Nanobody design against mycothiol acetyltransferase

The site on this actinomycete mycothiol acetyltransferase posed a problem of mixed chemistry. Aspartates and glutamates lay close to arginines, with aromatic side chains among them, so a binder had to accommodate both signs of charge along with patches of nonpolar surface.

The target sequence was: MGEDDFDDVLIRGAAVSDAARIAAVHIRSWRQAYAGIVPSTHLAALDEADRTRRWEADLRSGPQDDVRTWIAESGQQLLGFATLGPSRDEDAERGDVEIYSIYLDPGTWGRGVARDLMRTLLHEVPAGVTVRLWVMADNERARHFYRRHGFAPDGAERLDEIGGAEVLEVRYRRG

The starting nanobody, of 113 residues, was: DVQLQASGGGSVQAGGSLRLSCVASQNILSRYYMGWYRQVPGSQRERVALIRGDYPEYAGSVEGRFTISRDNAKNSIYLQMNNLKPEDSAVYYCRAIGVFSYWGQGTQVTVSS

Computed backbone of the complex, before any changes:
Amino acid sequence: MGEDDFDDVLIRGAAVSDAARIAAVHIRSWRQAYAGIVPSTHLAALDEADRTRRWEADLRSGPQDDVRTWIAESGQQLLGFATLGPSRDEDAERGDVEIYSIYLDPGTWGRGVARDLMRTLLHEVPAGVTVRLWVMADNERARHFYRRHGFAPDGAERLDEIGGAEVLEVRYRRG
Amino acid sequence: DVQLQASGGGSVQAGGSLRLSCVASQNILSRYYMGWYRQVPGSQRERVALIRGDYPEYAGSVEGRFTISRDNAKNSIYLQMNNLKPEDSAVYYCRAIGVFSYWGQGTQVTVSS
């Protein structure tokens, strides 16, 4: 089965009422992405109700923090989400932005959803503004995807700790 | 998961000072936009101060009176609150801002006139 777009995909700004669907996709995506990297007990312990409450707080706070989340949905199904905000890096200049993540529900990759979310995020970035992101060094699919959208590694690396496991991440930059 | 532990709240007379502390369970200060927020019952949490690297930002209502700082070695951020006013009374929360932000449990600050 080749790359097919979903019918009737809508991309819009997330509302607080979307928190439960976002949390569910977030947890499923994490479990898939970190299987075999992070202890299975940590992944199993992810609590959807707790994550929903945290997302509700974040979405309510987002406007005052310039943190924005978009969702991609088809009918009642949330296919993915993406978050853009101020760069969190110590070497960032004022005005620099960062893609905090793009997460898709498992099984959704390769159907144009991530591309549409990325295009939406990039349209919101003013001309001349640098966009950064961090990606796992071993995540070849994500690294390839970012290169297709004009990102390239900028030489920065870090070790992130996720569930007690060290994960090497590389920074990518566009602009 | 990151856990944030906020402390240092208490009761003080107007004009007094307090220092809040927030300790993260993981080494995250270089990877997160960190900050302090406060909430009065019946209201949304409002931003008080943020810090990214060495660059602080403040709400207008606290600028010049509050100072946010960080200590990467202790995996901590702080909020020094001087010249406190009754309108500063609130539950104060620390936060690591991200895709999935982490919020600390609050610490109560009460300023008597």

Every structure and binding outcome here was computed, and nothing was measured. Residues were numbered sequentially along each chain, without an antibody numbering scheme.

In the starting model, the binder's CDR3 lay against the target helix carrying Arg54, Trp55 and Asp58. CDR1 reached target Asp160, CDR1 and CDR2 met the loop around target Arg88, and framework residues engaged target Gln64 and Asp65. Each candidate was made from the current lead, initially this starting design, and compared with it.

The G98F mutation was predicted to compromise affinity for the target. Binder Gly98, in CDR3, had only grazed target Arg88 and Tyr100, and with phenylalanine there the complex could not be modelled reliably. The likely reading was that a large ring did not fit, or that it disturbed a loop shape that glycine allowed.

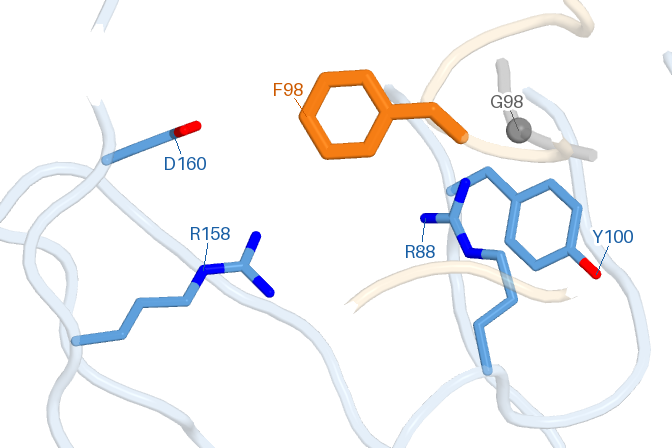
G98F beside target Arg88, Tyr100, Arg158 and Asp160, with the old residue in gray, the new side chain in orange and target residues in blue. The close-ups each come from a single predicted structure, whose polar contacts are dashed; only those that persist from model to model count as bonds in the text.

Under the G53N, E57D, G98M and S101H variant, interaction with the target was expected to be strongly disfavoured. Binder Ser101 in CDR3 had hydrogen-bonded to target Asp58 through both backbone and side chain, while Gly98 and the CDR2 residues Gly53 and Glu57 had made only marginal contact. No dependable binding mode emerged. Histidine may have been a poor substitute for a compact hydroxyl, though its effect could not be separated from the others.

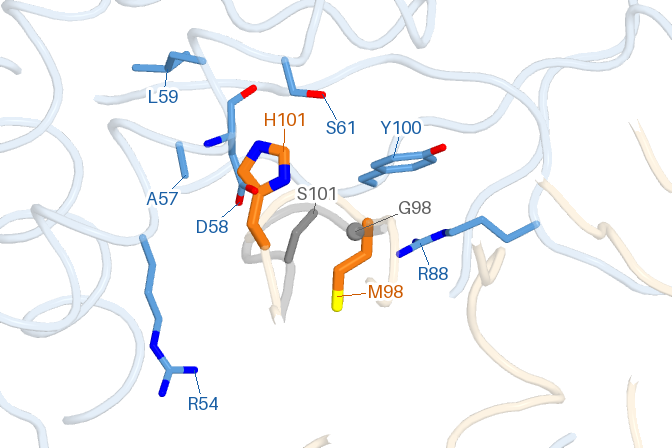
S101H and G98M laid onto the earlier design's pose, near target Arg54, Asp58, Arg88 and Tyr100.

Predicted affinity after R52E, F100T, S101K and Y102D was greatly reduced. Binder Arg52 in CDR2 had bonded to the backbone of target Ser87 and rested against Arg88. Binder Phe100 in CDR3 had nestled among target His26, Arg51, Arg54 and Trp55, with binder Tyr102 at the fringe. The candidate reversed a charge, shrank that hydrophobic side chain and removed the serine hydroxyl, any of which might explain why its placement became uncertain.

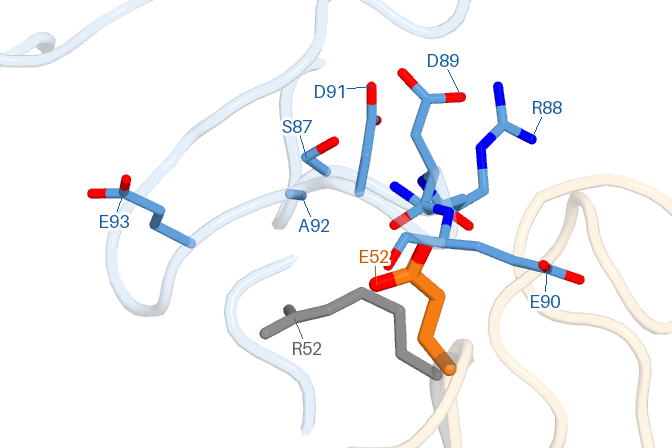
R52E laid onto the earlier design's pose, beside the target loop from Ser87 to Glu93.

The Y32R mutation was predicted to spare affinity for the target. Binder Tyr32 in CDR1 had brushed target Arg88. The new arginine put a like charge near that residue, and binder Arg31 lost its packing against target Arg158. Neither change appeared costly, perhaps because a flexible side chain could remain solvated here. The mutation was not kept.

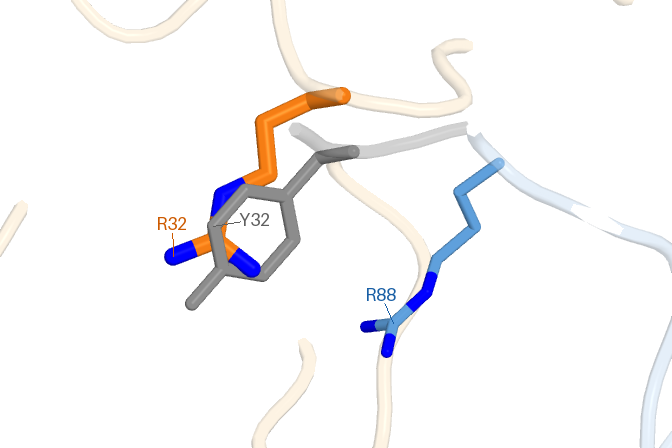
Y32R next to target Arg88.

Under the Y32F variant, the modelled interaction was essentially unaffected. Phenylalanine touched target Arg88 as lightly as tyrosine had, suggesting that the hydroxyl at binder position 32 contributed little. The starting design remained the current lead.

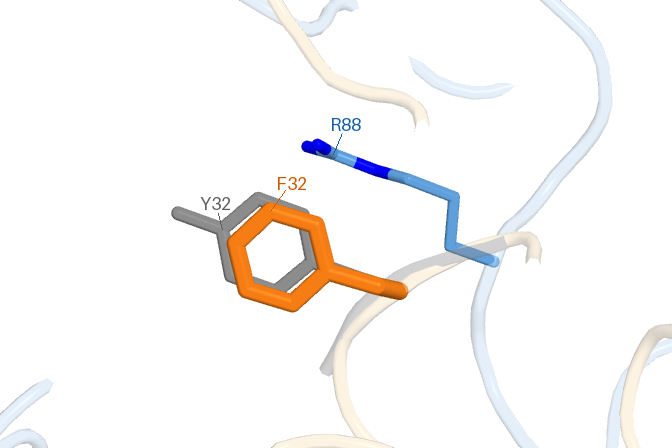
Y32F next to target Arg88.

Computed affinity after S30N, Y32Q, G98Y and S101Y was reduced. Binder Ser30 in CDR1 had lain against target Glu90, and binder Ser101 had bonded to target Asp58, but the candidate gave no trustworthy pose for comparison. Given the tolerance at binder position 32, crowding by the new CDR3 rings seemed a more plausible cause than the glutamine, although no mutation was isolated.

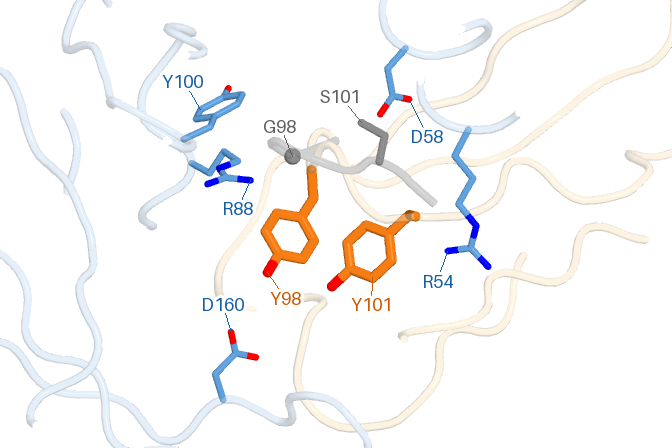
G98Y and S101Y among target Arg54, Asp58, Arg88, Tyr100 and Asp160.

The R31E and S101V mutations were predicted to compromise affinity severely. Binder Arg31 in CDR1 had formed a salt bridge with target Asp160 and a hydrogen bond to the backbone of target Leu159. Glutamate would set acid against acid there, while valine had no hydroxyl to offer target Asp58. Both explanations remained inferences, since the binder could not be placed with confidence.

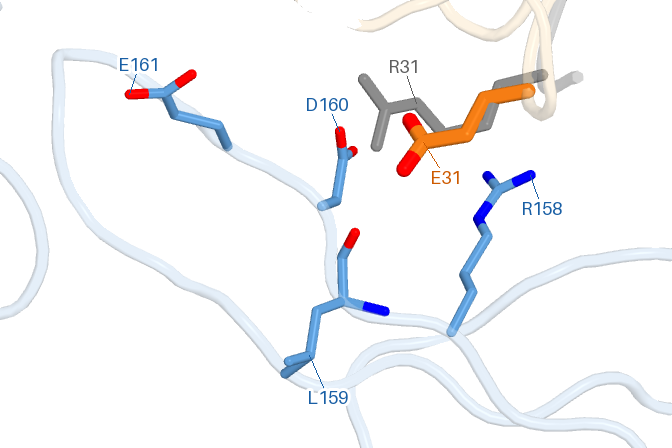
R31E laid onto the earlier design's pose, facing target Arg158, Leu159, Asp160 and Glu161.

Under the R95G variant, interaction with the target was expected to be disfavoured. Binder Arg95 in CDR3 had formed salt bridges with target Asp58 and Asp65 and a hydrogen bond to target Ser61. Glycine could supply none of these, and no reliable complex was obtained. This single change suggested that a positive group spanning the acidic patch helped hold the interface together.

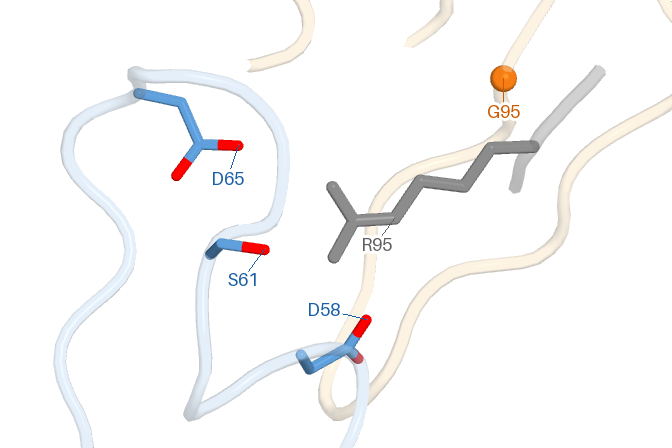
R95G with target Asp58, Ser61 and Asp65.

Predicted affinity after Y32G, R52L, G98L and F100G fell sharply. The mutations stripped away the binder ring that had met target His26 and Trp55, replaced the arginine bonded to target Ser87 with a nonpolar residue, and added bulk at binder position 98. The new glycines may also have loosened CDR1 and CDR3. With the pose unresolved, the loss could not be apportioned.

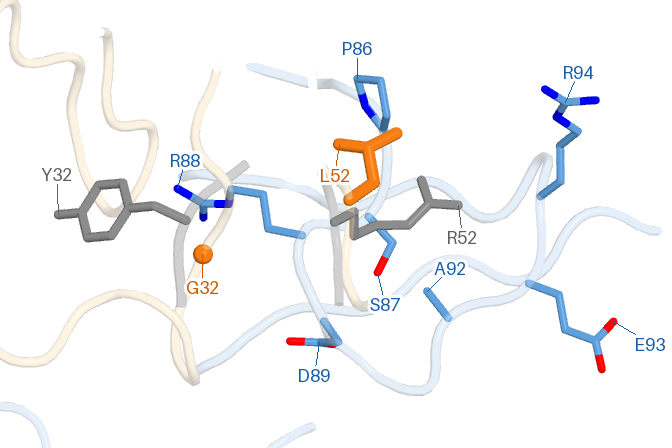
R52L and Y32G laid onto the earlier design's pose, near target Pro86, Ser87, Arg88 and Arg94.

The I97S mutation was predicted to compromise affinity heavily. Binder Ile97 in CDR3 had made only glancing contact with target Asp65, Val67, Arg88 and Tyr100, yet the serine candidate had no well-defined binding mode. Those light contacts did not explain so large an effect.

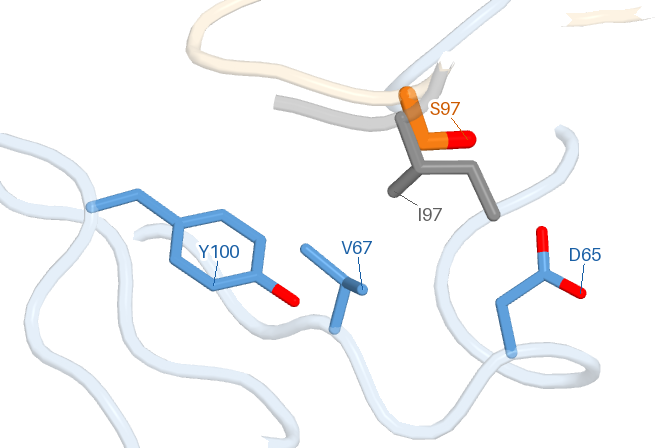
I97S near target Asp65, Val67 and Tyr100.

Under the R31W, Y33V, G53F and R95H variant, the computed interaction was strongly disfavoured. The binder gave up the arginines that had paired with target Asp160, Asp58 and Asp65, along with the CDR1 ring of Tyr33, which had leaned on target Pro86 and Arg88. It also gained bulk where it had skimmed target Glu90. No credible pose remained, and the lost salt bridges were a reasonable but unproven cause.

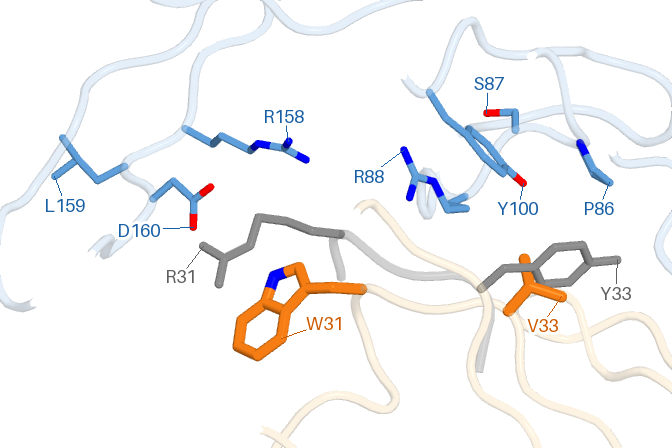
R31W and Y33V with target Pro86, Arg88, Arg158 and Asp160.

Predicted affinity after Y33F and Y55R was improved. Binder Phe33 kept the packing against target Pro86 and Arg88. In CDR2, binder Tyr55 had hardly reached target Glu90, whereas arginine donated a hydrogen bond to its backbone. Binder Arg31 no longer packed against target Arg158. A positive side chain may have suited the acid-rich target loop, but either mutation could have supplied the gain. Both were carried forward in the new lead.

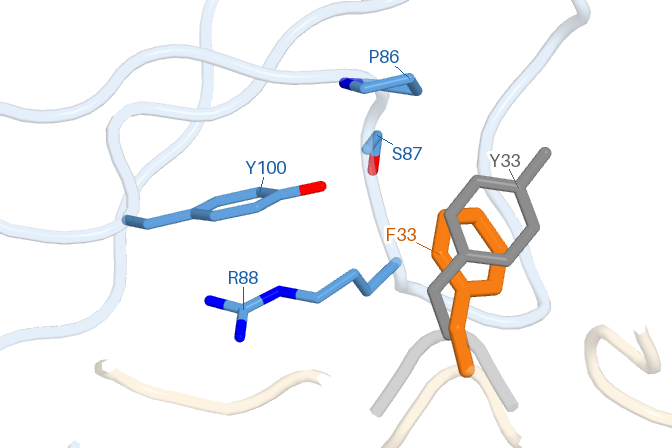
Y33F against target Pro86, Ser87, Arg88 and Tyr100.

The F33Y and S101N mutations were predicted to compromise affinity greatly. The first restored the binder's original tyrosine beside target Pro86 and Arg88, and the second replaced the serine bonded to target Asp58 with a larger amide. The complex could no longer be modelled confidently. Because tyrosine had been accommodated in the starting design, suspicion fell more on asparagine, though it was not tested alone.

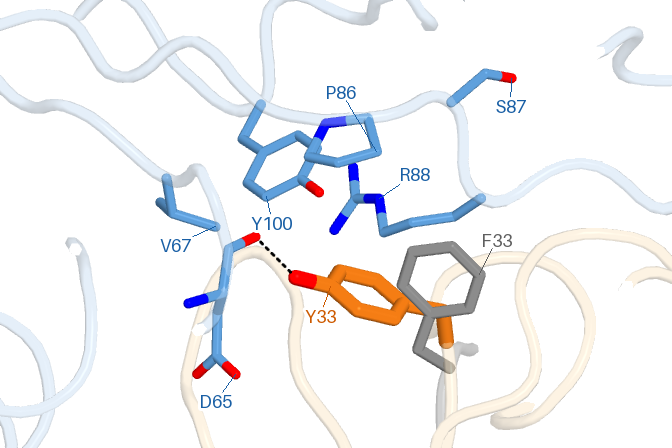
F33Y among target Asp65, Val67, Pro86, Arg88 and Tyr100.

Under the R95A and S101R variant, interaction with the target was expected to be disfavoured. Binder Ala95 lost the links to target Asp58, Ser61 and Asp65. Binder Arg101 formed its own salt bridge with target Asp58 and bonded to the backbones of that residue and target Gly62. Elsewhere, binder Arg31 and Val99 gained packing, but framework Tyr37 and Arg47 lost some, and binder Asp1 lost its salt bridge to target Arg51. The relocated charge apparently replaced only part of what the original arginine had done.

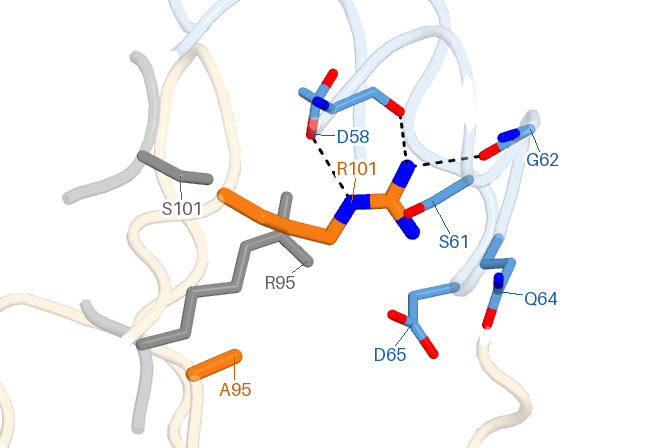
S101R and R95A with target Asp58, Ser61, Gly62, Gln64 and Asp65.

Computed affinity after L29V, D54G, P56T and F100I was improved. Binder Ile100 occupied the same site as phenylalanine, among target His26, Arg51, Arg54 and Trp55. Binder Val99 gained packing against target Trp55, and the backbone of binder Ser101 bonded to target Arg54, although binder Arg55 lost its bond to target Glu90. Binder positions 29 in CDR1 and 54 and 56 in CDR2 made no lasting contact before or after. The smaller hydrophobe may have let CDR3 settle closer, but the other changes could have helped through loop shape. All four entered the current lead.

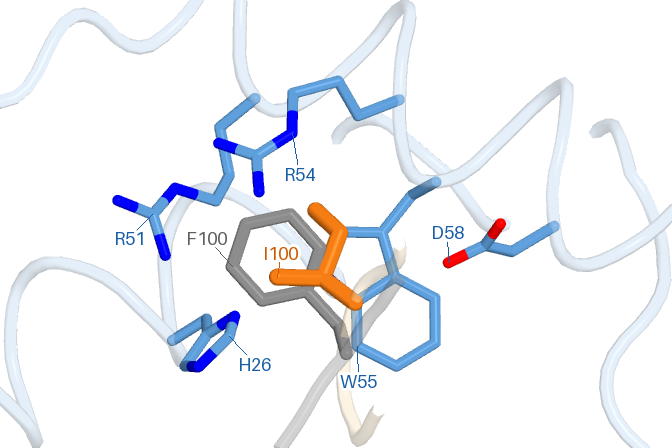
F100I among target His26, Arg51, Arg54, Trp55 and Asp58.

The G98D and Y102R mutations were predicted to compromise affinity. Binder Asp98 gained a salt bridge with target Arg88. However, binder Tyr102 in CDR3 had by now come to rest against target Arg54, and its replacement put a positive charge beside that arginine. The backbone bond from binder Ser101 to target Arg54 also disappeared. Repulsion plausibly outweighed the new ion pair.

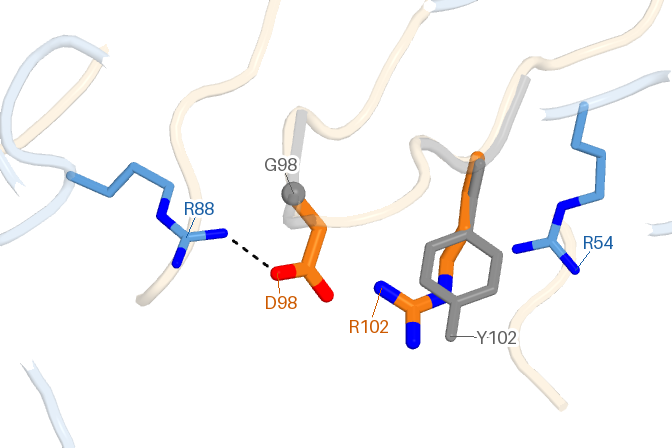
G98D and Y102R with target Arg54 and Arg88.

Under the Y102R variant alone, the modelled interaction was strongly disfavoured. The ring that had covered target Arg54 was gone, and the binder found no convincing placement, consistent with lost packing and charge repulsion. The milder loss in the preceding candidate suggested that aspartate at binder position 98 had partly compensated, so that position did not appear to reject every side chain.

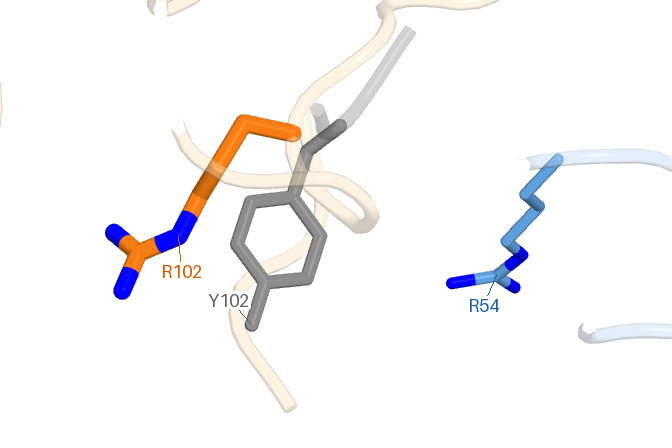
Y102R beside target Arg54.

Predicted affinity after I97G was improved. Binder Ile97 had lightly touched target Arg88 and Tyr100, and glycine only grazed the former. The larger changes lay elsewhere. Binder Phe33 exchanged packing against target Pro86 for Val67, binder Arg52 gained a bond to the backbone of target Asp65, and binder Arg47 lost its salt bridge to that aspartate. Since serine here had fared badly in the starting design, smaller size alone was an unlikely explanation. Glycine's backbone freedom, or the intervening mutations, may have allowed the binder to reseat. The mutation was kept.

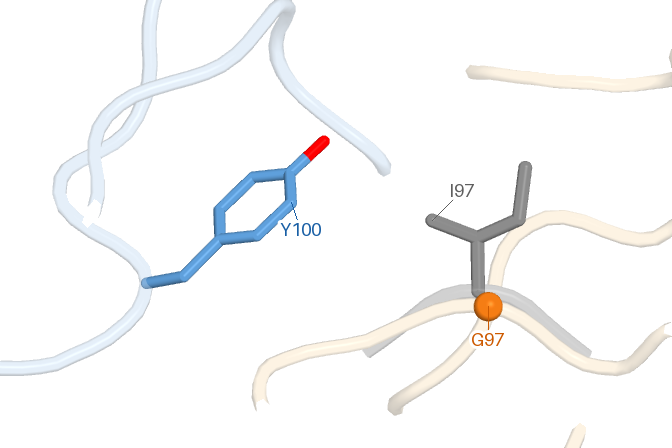
I97G near target Tyr100.

This candidate was the best overall, with predicted binding far better than that of the start and a confidently modelled interface. It carried L29V, Y33F, D54G, Y55R, P56T, I97G and F100I.

Its sequence was: DVQLQASGGGSVQAGGSLRLSCVASQNIVSRYFMGWYRQVPGSQRERVALIRGGRTEYAGSVEGRFTISRDNAKNSIYLQMNNLKPEDSAVYYCRAGGVISYWGQGTQVTVSS

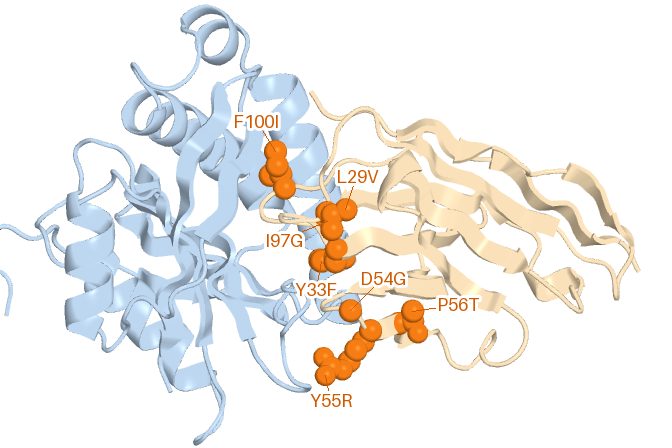
The whole final complex, with the target in pale blue, the binder in pale orange and side chains that differ from the start as orange spheres.

Overall, the predictions favoured a binder that met the target's acids with arginines: binder Arg95 between target Asp58 and Asp65, binder Arg31 at target Asp160, and framework Arg70 at target Glu90. Of these, only Arg95 was tested alone. The favoured CDR3 placed hydrophobic Val99 and Ile100 around target Trp55, the small hydroxyl of Ser101 at target Asp58, and the uncharged ring of Tyr102 against target Arg54, with glycine at position 97 in the final context. Binder Phe33, Arg52 and Arg55 covered the target loop around Arg88, while framework Tyr37, Arg45 and Arg47 held target Gln64 and Asp65. Binder position 32 tolerated either an aromatic ring or arginine.

The predictions argued against removing binder Arg95, and against serine at position 97, arginine at 102, or a bulky residue such as phenylalanine at 98. Every candidate that replaced binder Arg31, Arg52 or Ser101, or put threonine or glycine at position 100, was also predicted to bind less well, although those changes were only ever tried alongside others.